# Mutating a minibinder against acyl-CoA thioesterase

The target is acyl-CoA thioesterase.

Target sequence: MSAYETEIQVRFGHVDPAGIVYFPRIYDYIHDVFEQVWEEHVGERYYDLLLEQKIAFPLVKADVDFRSPLRFGEVPSVLVTAFHLGRSSLGLRYVFKIGERVCVDARMTTVCVEADGMKSQEMPDAFRRRFEEILEPEETA

Starting binder sequence: GFRQEWHMRLGPEISIVLVLDLDDDGNITVIVDIRDGDRREVLRQVIEPDQTPDSFIVELRAALEDFGLLENPDFMARLIRMMNDLRIRLANN

Co-folded model of the target and the binder:
């Protein structure tokens, strides 16, 4: 199974007085990685999808499990896989790790829409093929 | 309309579910469901396009304080931004 991998640096301005990342800041990190996946893995800057192709992937559901705190000075790795790839829906899973310690396990479901009317549409094959490369395997019996 | 759901687990016993549901008239239904073990509080309000969410924010702050979650001062600011962003995105479409 392939996964997209990157790193996020925890900055001093993102932590509470105990040095622990404020949990709403994790959504900012996830969004940054989402844009990186588009640009680096799919080959399209996300903003160009919206402006030039009139295609967007708005978020419809987020399931986030904060399992261990992230602290200032840590550099978590973030592994991104697709946990769901439907006709118009795209589920991406973001796992933030420090070594073997899972800090955040987030499942973000977006839907491919035509941007002007926000009507769902089938995901273009070019994008589908790239997300298939990081699709999680189904369990076998 | 347009709907977003945010399901957050902040440890083994604490979870927050946030629902933002924008209808075609620009009304936002906001639901916040907070759980800590057996304790639960659900806040719900419909906020019209010309309304500020001030009364809901007061109730939510009190609820978050009761659950000991106000130690994280960015939560309220983030929620307000999410509601505003939702309105702006759908008003432009």

All structures and binding changes here come from a computer model's assessment of predicted interfaces, and none is measured.

## Round 1

Problem: The parent, meaning the best design so far, is initially the starting binder. What does Phe2Met/Glu5Leu/Gly11Phe/Asn72Trp do to it?

Solution: The variant ranks far lower and is dropped. On the binder's first strand, Leu5 adds contact with target Lys61 and Phe11 gains backbone hydrogen bonding to target Phe66. However, binder Met2 loses target Val60, binder His7 loses target Lys61, and Trp72, in the binder's second helix, loses target Phe23 and Pro24. The lost packing may outweigh the gains, but no single mutation can be blamed.

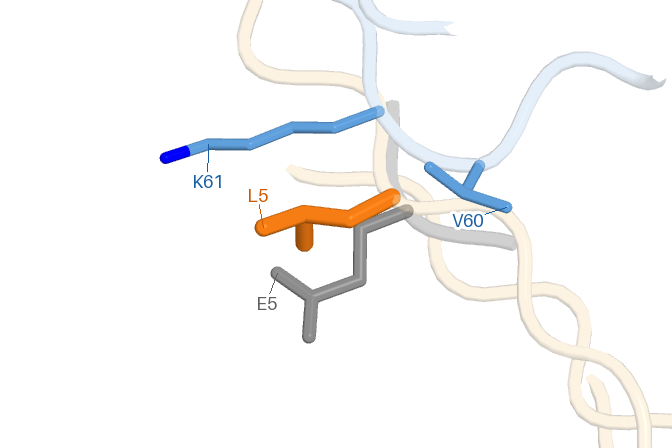
Glu5Leu near target Val60 and Lys61, with the old side chain gray, the new one orange and target residues blue. Dashes in these pictures mark polar contacts in a single prediction; the description keeps to bonds found in a majority of the models.

## Round 2

Problem: How does Gln4Asp/Asn72His/Arg78Val/Asn93His compare with the parent?

Solution: It is computed to be strongly unfavorable, and no reliable bound structure emerges. In the parent, Gln4 hydrogen-bonds to the backbone of target Leu59, Asn72 rests against target Tyr22, Phe23 and Pro24, Arg78 pairs with target Asp28, and Asn93 touches target Met118. With separate patches altered together, the cause remains open.

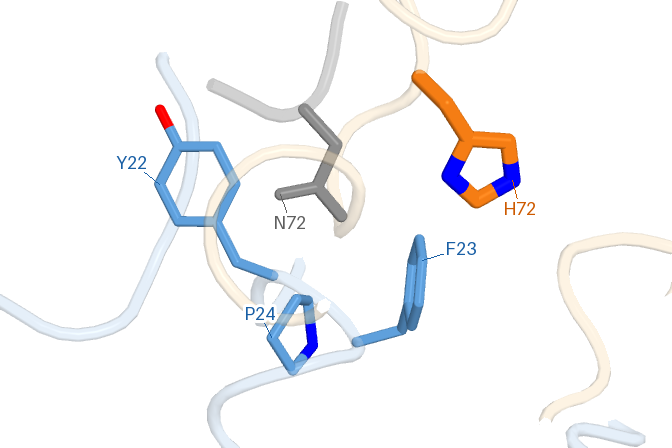
Asn72His overlaid on the parent's pose, beside target Tyr22, Phe23 and Pro24.

## Round 3

Problem: Binder Leu90, late in the second helix, only grazes target Met118. What follows from Leu90Gln?

Solution: The variant is predicted to bind much more weakly and cannot be placed with confidence. Such a marginal contact hardly explains the drop. Perhaps polar glutamine disturbs hydrophobic packing within the binder itself.

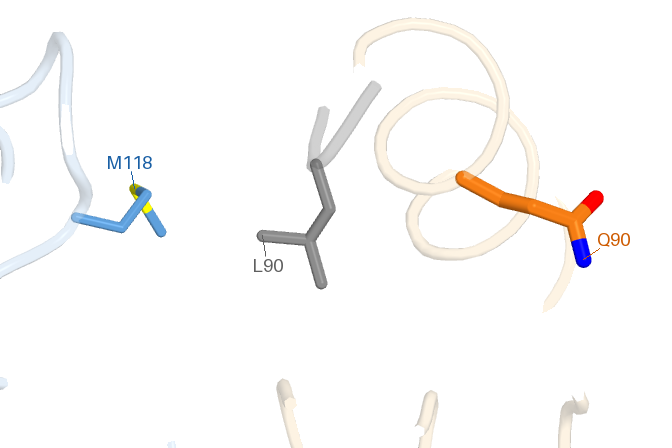
Leu90Gln overlaid on the parent's pose, near target Met118.

## Round 4

Problem: What is the effect of Glu5Asp/Leu10Ala/Gly11Glu/Glu71Ile?

Solution: The design falls far below the parent in rank, and its position on the target is uncertain. The parent's Glu5 makes backbone hydrogen bonds with target Val60 and Ala62, while its Leu10 covers target Phe23 and Phe66. Aspartate generally suits strands poorly, and alanine offers aromatic rings little surface, so either could contribute. Binder Gly11 and Glu71 have only faint contacts to lose.

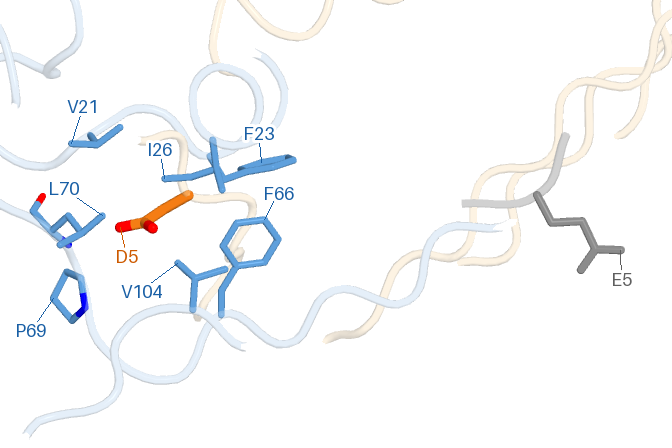
Glu5Asp overlaid on the parent's pose, with target residues including Phe23, Ile26 and Phe66.

## Round 5

Problem: Binder Arg78, in the second helix, touches target Pro24 and forms a salt bridge with target Asp28. How does Arg78His fare?

Solution: Predicted binding is about the same, and the parent stays. The shorter, mostly neutral histidine scarcely reaches Asp28, and the salt bridge from binder Arg9 to target Asp65 also disappears. These charge pairs seem to add little, possibly because water competes for them.

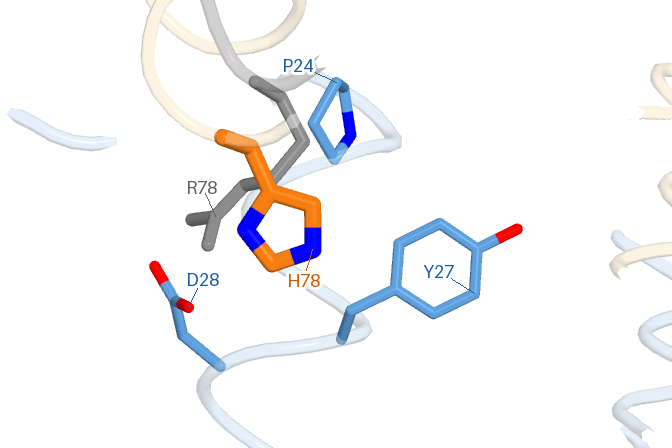
Arg78His beside target Pro24, Tyr27 and Asp28.

## Round 6

Problem: What does Phe75Val, on the same binder helix, do?

Solution: The mutation is computed to be unfavorable. Phenylalanine lies against target Phe23 and Pro24, whereas valine holds no lasting contact with the target. Binder Arg78 also loses its salt bridge to target Asp28, but round 5 tolerates that loss, so the missing ring is the likelier cause.

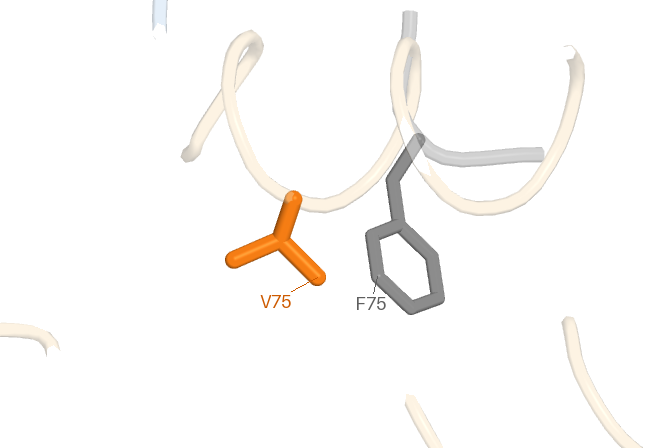
Phe75Val with the parent overlaid on the variant's pose and no target residue close enough to draw.

## Round 7

Problem: Where does Glu5Leu/His7Glu/Asp74Glu/Phe75Leu rank?

Solution: Far lower, with no dependable model of the complex. The parent's His7 lies against target Lys61 and Asp63, and its Asp74 forms a salt bridge with target Arg25. Glutamate at binder position 7 might repel Asp63, and Phe75Leu again removes the ring beside target Pro24, but these effects cannot be separated.

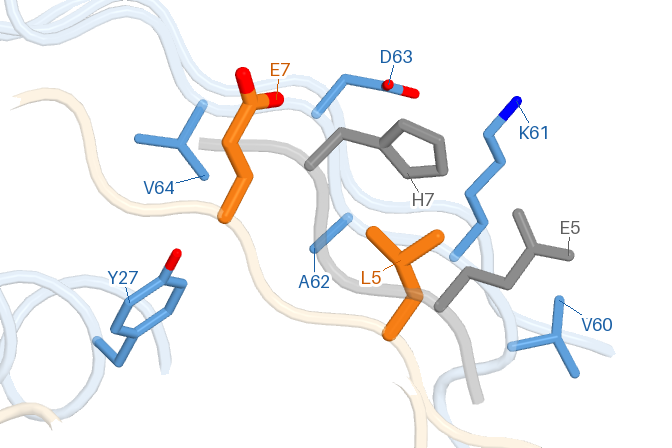
His7Glu and Glu5Leu overlaid on the parent's pose, with target Tyr27 and Val60 through Val64.

## Round 8

Problem: What happens with Arg9Trp, on the binder's first strand?

Solution: Much weaker binding is predicted, and the model settles on no convincing placement. Arginine makes backbone hydrogen bonds with target Val64 and Phe66 and a salt bridge with target Asp65. Since that bridge appears dispensable in round 5, a plausible inference is that the bulky indole disrupts the pairing of the strands.

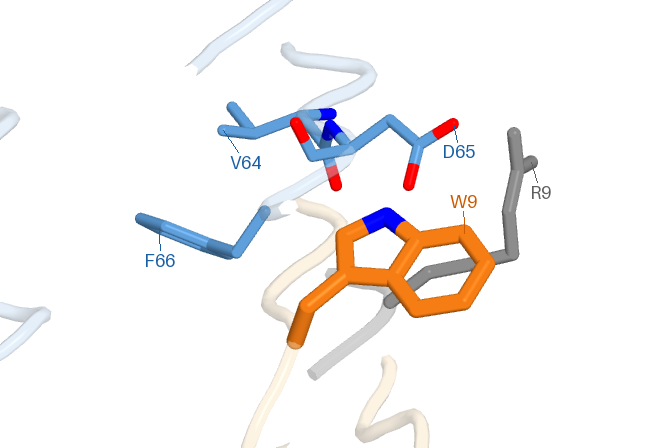
Arg9Trp overlaid on the parent's pose, beside target Val64, Asp65 and Phe66.

## Round 9

Problem: How does Trp6Phe/Gln45Arg/Glu48Gly/Asn72Ala compare with the parent?

Solution: It is predicted to bind more tightly and becomes the new parent. On the first strand, binder Phe6 keeps tryptophan's contacts with target Tyr27, Leu59 and Ala62, though not Met108. Binder Ala72 gives up asparagine's contacts, while neighboring Glu71 now settles against target Tyr22 and Phe23 and hydrogen-bonds to the Phe23 backbone. Binder positions 45, on the fourth strand, and 48, in a loop, have no persistent target contact before or after. The small alanine may make room for Glu71, but the gain belongs to the mutations as a group.

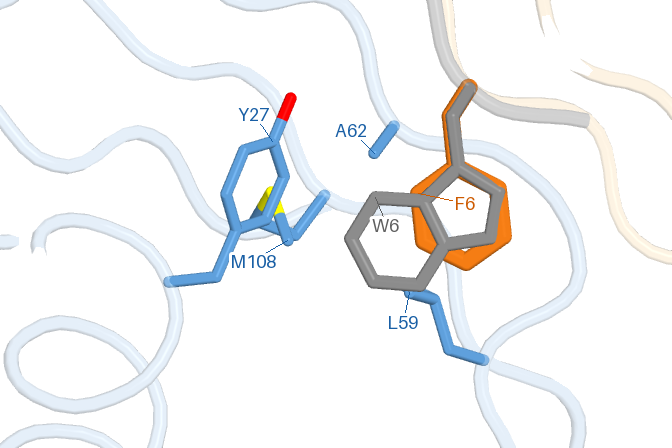
Trp6Phe among target Tyr27, Leu59, Ala62 and Met108.

## Round 10

Problem: What does Phe6Leu/Glu71Met/Arg78Gln/Arg89Met do to this parent?

Solution: The variant ranks lower and is set aside. Binder Leu6 keeps target Tyr27 but loses Leu59 and Ala62. Binder Met71 still touches target Phe23, without glutamate's hydrogen bond or its contacts with target Tyr22 and Pro24. Binder Gln78 forfeits the salt bridge to target Asp28, while binder Met89 keeps contact with target Met118. Thinner packing at positions 6 and 71 is a possible cause, though neither is tested alone.

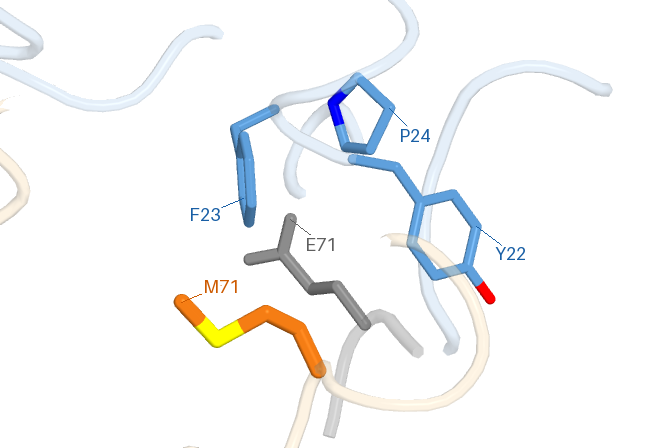
Glu71Met beside target Tyr22, Phe23 and Pro24.

## Round 11

Problem: Gln4Val/His7Glu/Met8Trp/Arg9Tyr lies entirely on the binder's first strand. What results?

Solution: The combination is computed to be highly unfavorable, leaving the bound arrangement unresolved. Valine cannot supply glutamine's side-chain hydrogen bond to target Leu59, and tryptophan may crowd the space where binder Met8 meets target Tyr27 and Phe66. His7Glu and an aromatic residue at position 9 echo rounds 7 and 8, which is suggestive but inconclusive.

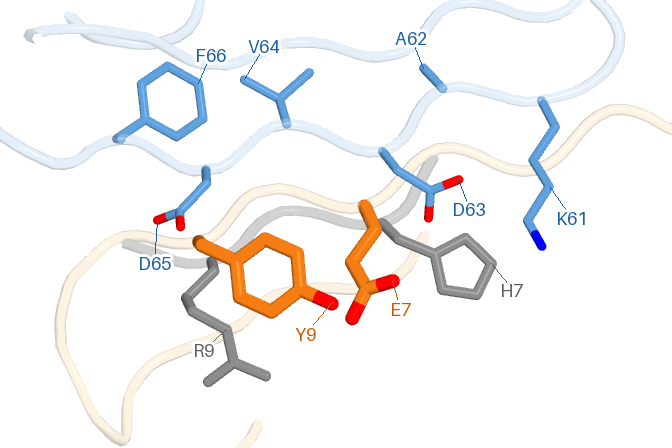
His7Glu and Arg9Tyr overlaid on the parent's pose, along target Lys61 through Phe66.

## Round 12

Problem: How does the binder respond to His7Val alone?

Solution: Its rank is essentially unchanged, so the parent stays. Valine, which suits strands, keeps the backbone hydrogen bonds to target Ala62 and Val64 and the contact with target Asp63. It loses target Lys61, which binder Glu5 picks up. Elsewhere, binder Arg9 pairs with Asp63, and binder Ala72 meets target Phe23 as binder Glu71 leaves it. The backbone at position 7 appears to matter more than the histidine ring.

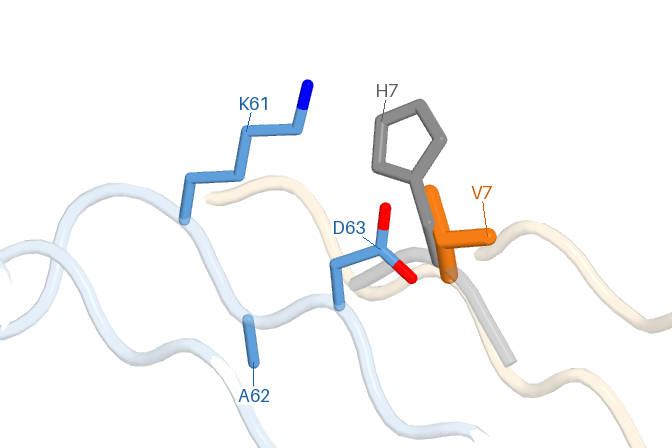
His7Val beside target Lys61, Ala62 and Asp63.

## Round 13

Problem: What is the effect of Gln51Glu, in a binder loop?

Solution: It is computed to be roughly neutral and is not carried forward. Neither side chain engages the target steadily, so the added charge presumably has no partner there. Binder Glu71 loses its hydrogen bond to the backbone of target Phe23 at no evident cost.

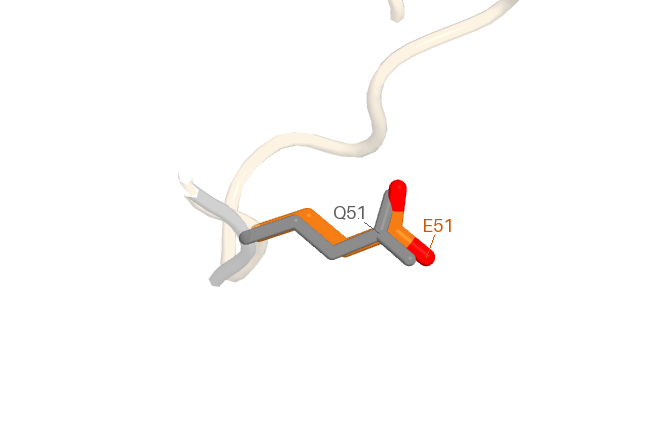
Gln51Glu, with no target residue near enough to show.

## Round 14

Problem: How does Gln4Ile/Glu5Tyr/Phe6Tyr/Arg9Ile fare?

Solution: This variant is predicted to bind far more weakly, and its placement is unreliable. All the mutated residues belong to the binder strand that runs along target Leu59 to Phe66. Binder Ile4 lacks glutamine's hydrogen-bonding amide, and binder Tyr6 may push a hydroxyl toward nonpolar target Leu59 and Ala62. Their individual shares are unknown.

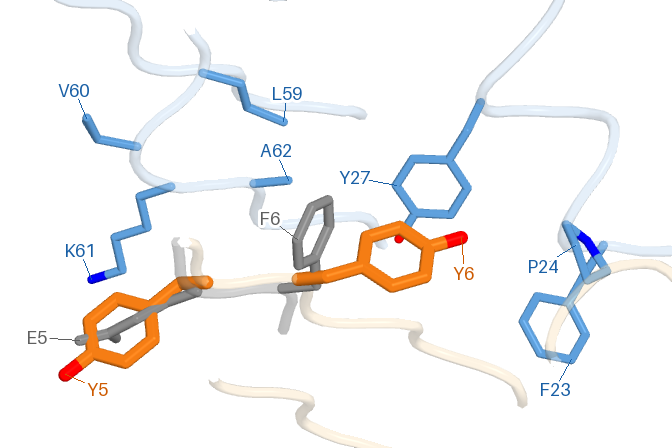
Glu5Tyr and Phe6Tyr overlaid on the parent's pose, with target residues including Tyr27 and Leu59 through Ala62.

## Round 15

Problem: What follows from Phe2Val, near the beginning of the binder's first strand?

Solution: The design ranks lower than the parent. Phenylalanine spans target Pro58, Val60 and Met118, while valine maintains contact with none of them. This hydrophobic patch seems to need a side chain with more reach and surface. Methionine's partial coverage in round 1 fits that reading.

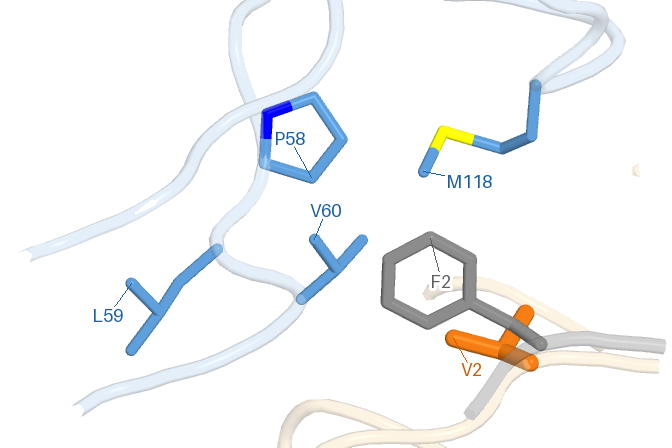
Phe2Val near target Pro58, Leu59, Val60 and Met118.

## Round 16

Problem: Binder Leu79, in the second helix, has no sustained contact with the target. What does Leu79Gln do?

Solution: The variant is predicted to bind much more tightly and becomes the parent. Glutamine makes no lasting target contact either. Elsewhere, binder Ala72 gains target Phe23 and binder Phe75 gains target Tyr27, while binder Glu71 approaches the like-charged target Asp16. Binder Met8, Asp74 and Arg89 lose target Tyr27, Pro24 and Met118, respectively. The helix may settle differently, but these mixed changes do not explain so large a gain.

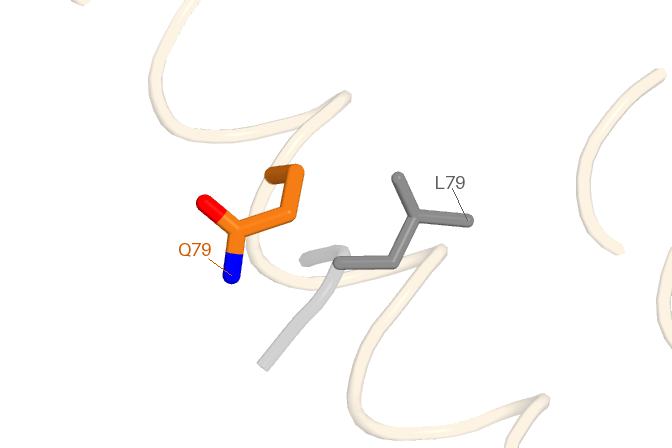
Leu79Gln, with no target residue close enough to draw.

## Round 17

Problem: Binder Leu90 now touches target Gly117. How does Leu90Ile compare?

Solution: It ranks about level with the parent, which is retained. Isoleucine loses that contact, and binder Arg89 loses its hydrogen bond to the backbone of target Ala115. Set beside Leu90Gln on an earlier parent, this suggests that hydrophobicity at position 90 matters more than touching the target.

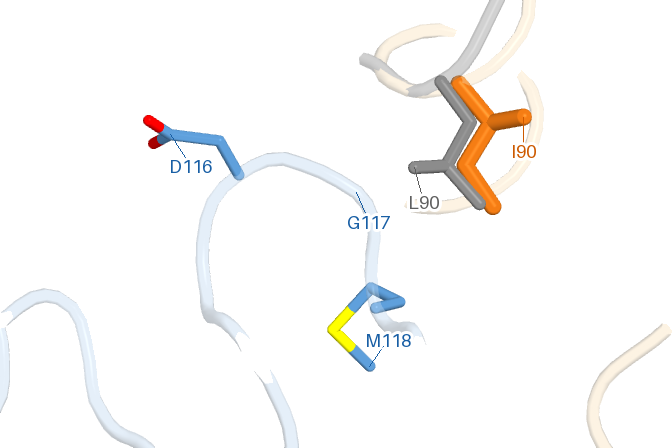
Leu90Ile near target Asp116, Gly117 and Met118.

## The resulting design

The best design comes from round 16 and carries Trp6Phe/Gln45Arg/Glu48Gly/Asn72Ala/Leu79Gln. It ranks far higher than the starting binder, and its interface is predicted with confidence.

Final binder sequence: GFRQEFHMRLGPEISIVLVLDLDDDGNITVIVDIRDGDRREVLRRVIGPDQTPDSFIVELRAALEDFGLLEAPDFMARQIRMMNDLRIRLANN

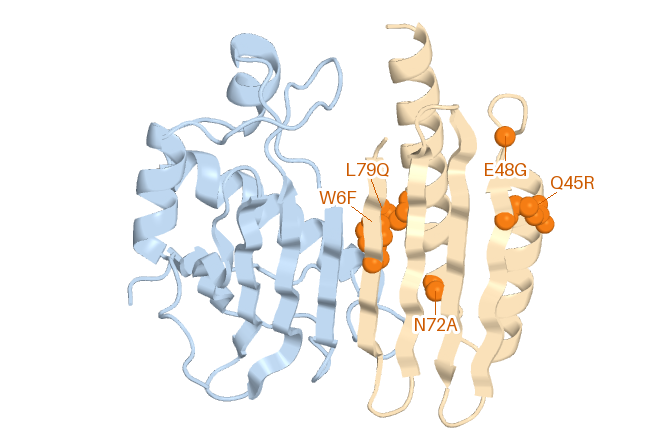
The final complex, with the target pale blue, the binder pale orange and side chains that differ from the start as orange spheres.

## What this target wants from a binder

The predictions favor a binder strand whose backbone at positions 5, 7 and 9 pairs with target Val60, Ala62, Val64 and Phe66. Hydrophobic side chains flank this pairing: binder Phe2 on target Pro58, Val60 and Met118, binder Phe6 on target Leu59 and Ala62, and binder Met8 and Leu10 on target Phe23 and Phe66. Binder Glu71, Ala72 and Phe75 together cover target Tyr22, Phe23, Pro24 and Tyr27, while binder Arg89 and Asn93 hydrogen-bond to the target backbone around Asp116.

Single mutations support phenylalanine over valine at binder positions 2 and 75, glutamine over leucine at 79, and a hydrophobic residue at 90. Phe6 and Ala72 are favored only as part of a group. Position 7 accepts histidine or valine, and the salt bridge from position 78 appears optional.

The predictions argue against shrinking the rings at binder positions 2 and 75, placing tryptophan at 9 or glutamine at 90, and changing several residues of the pairing strand at once.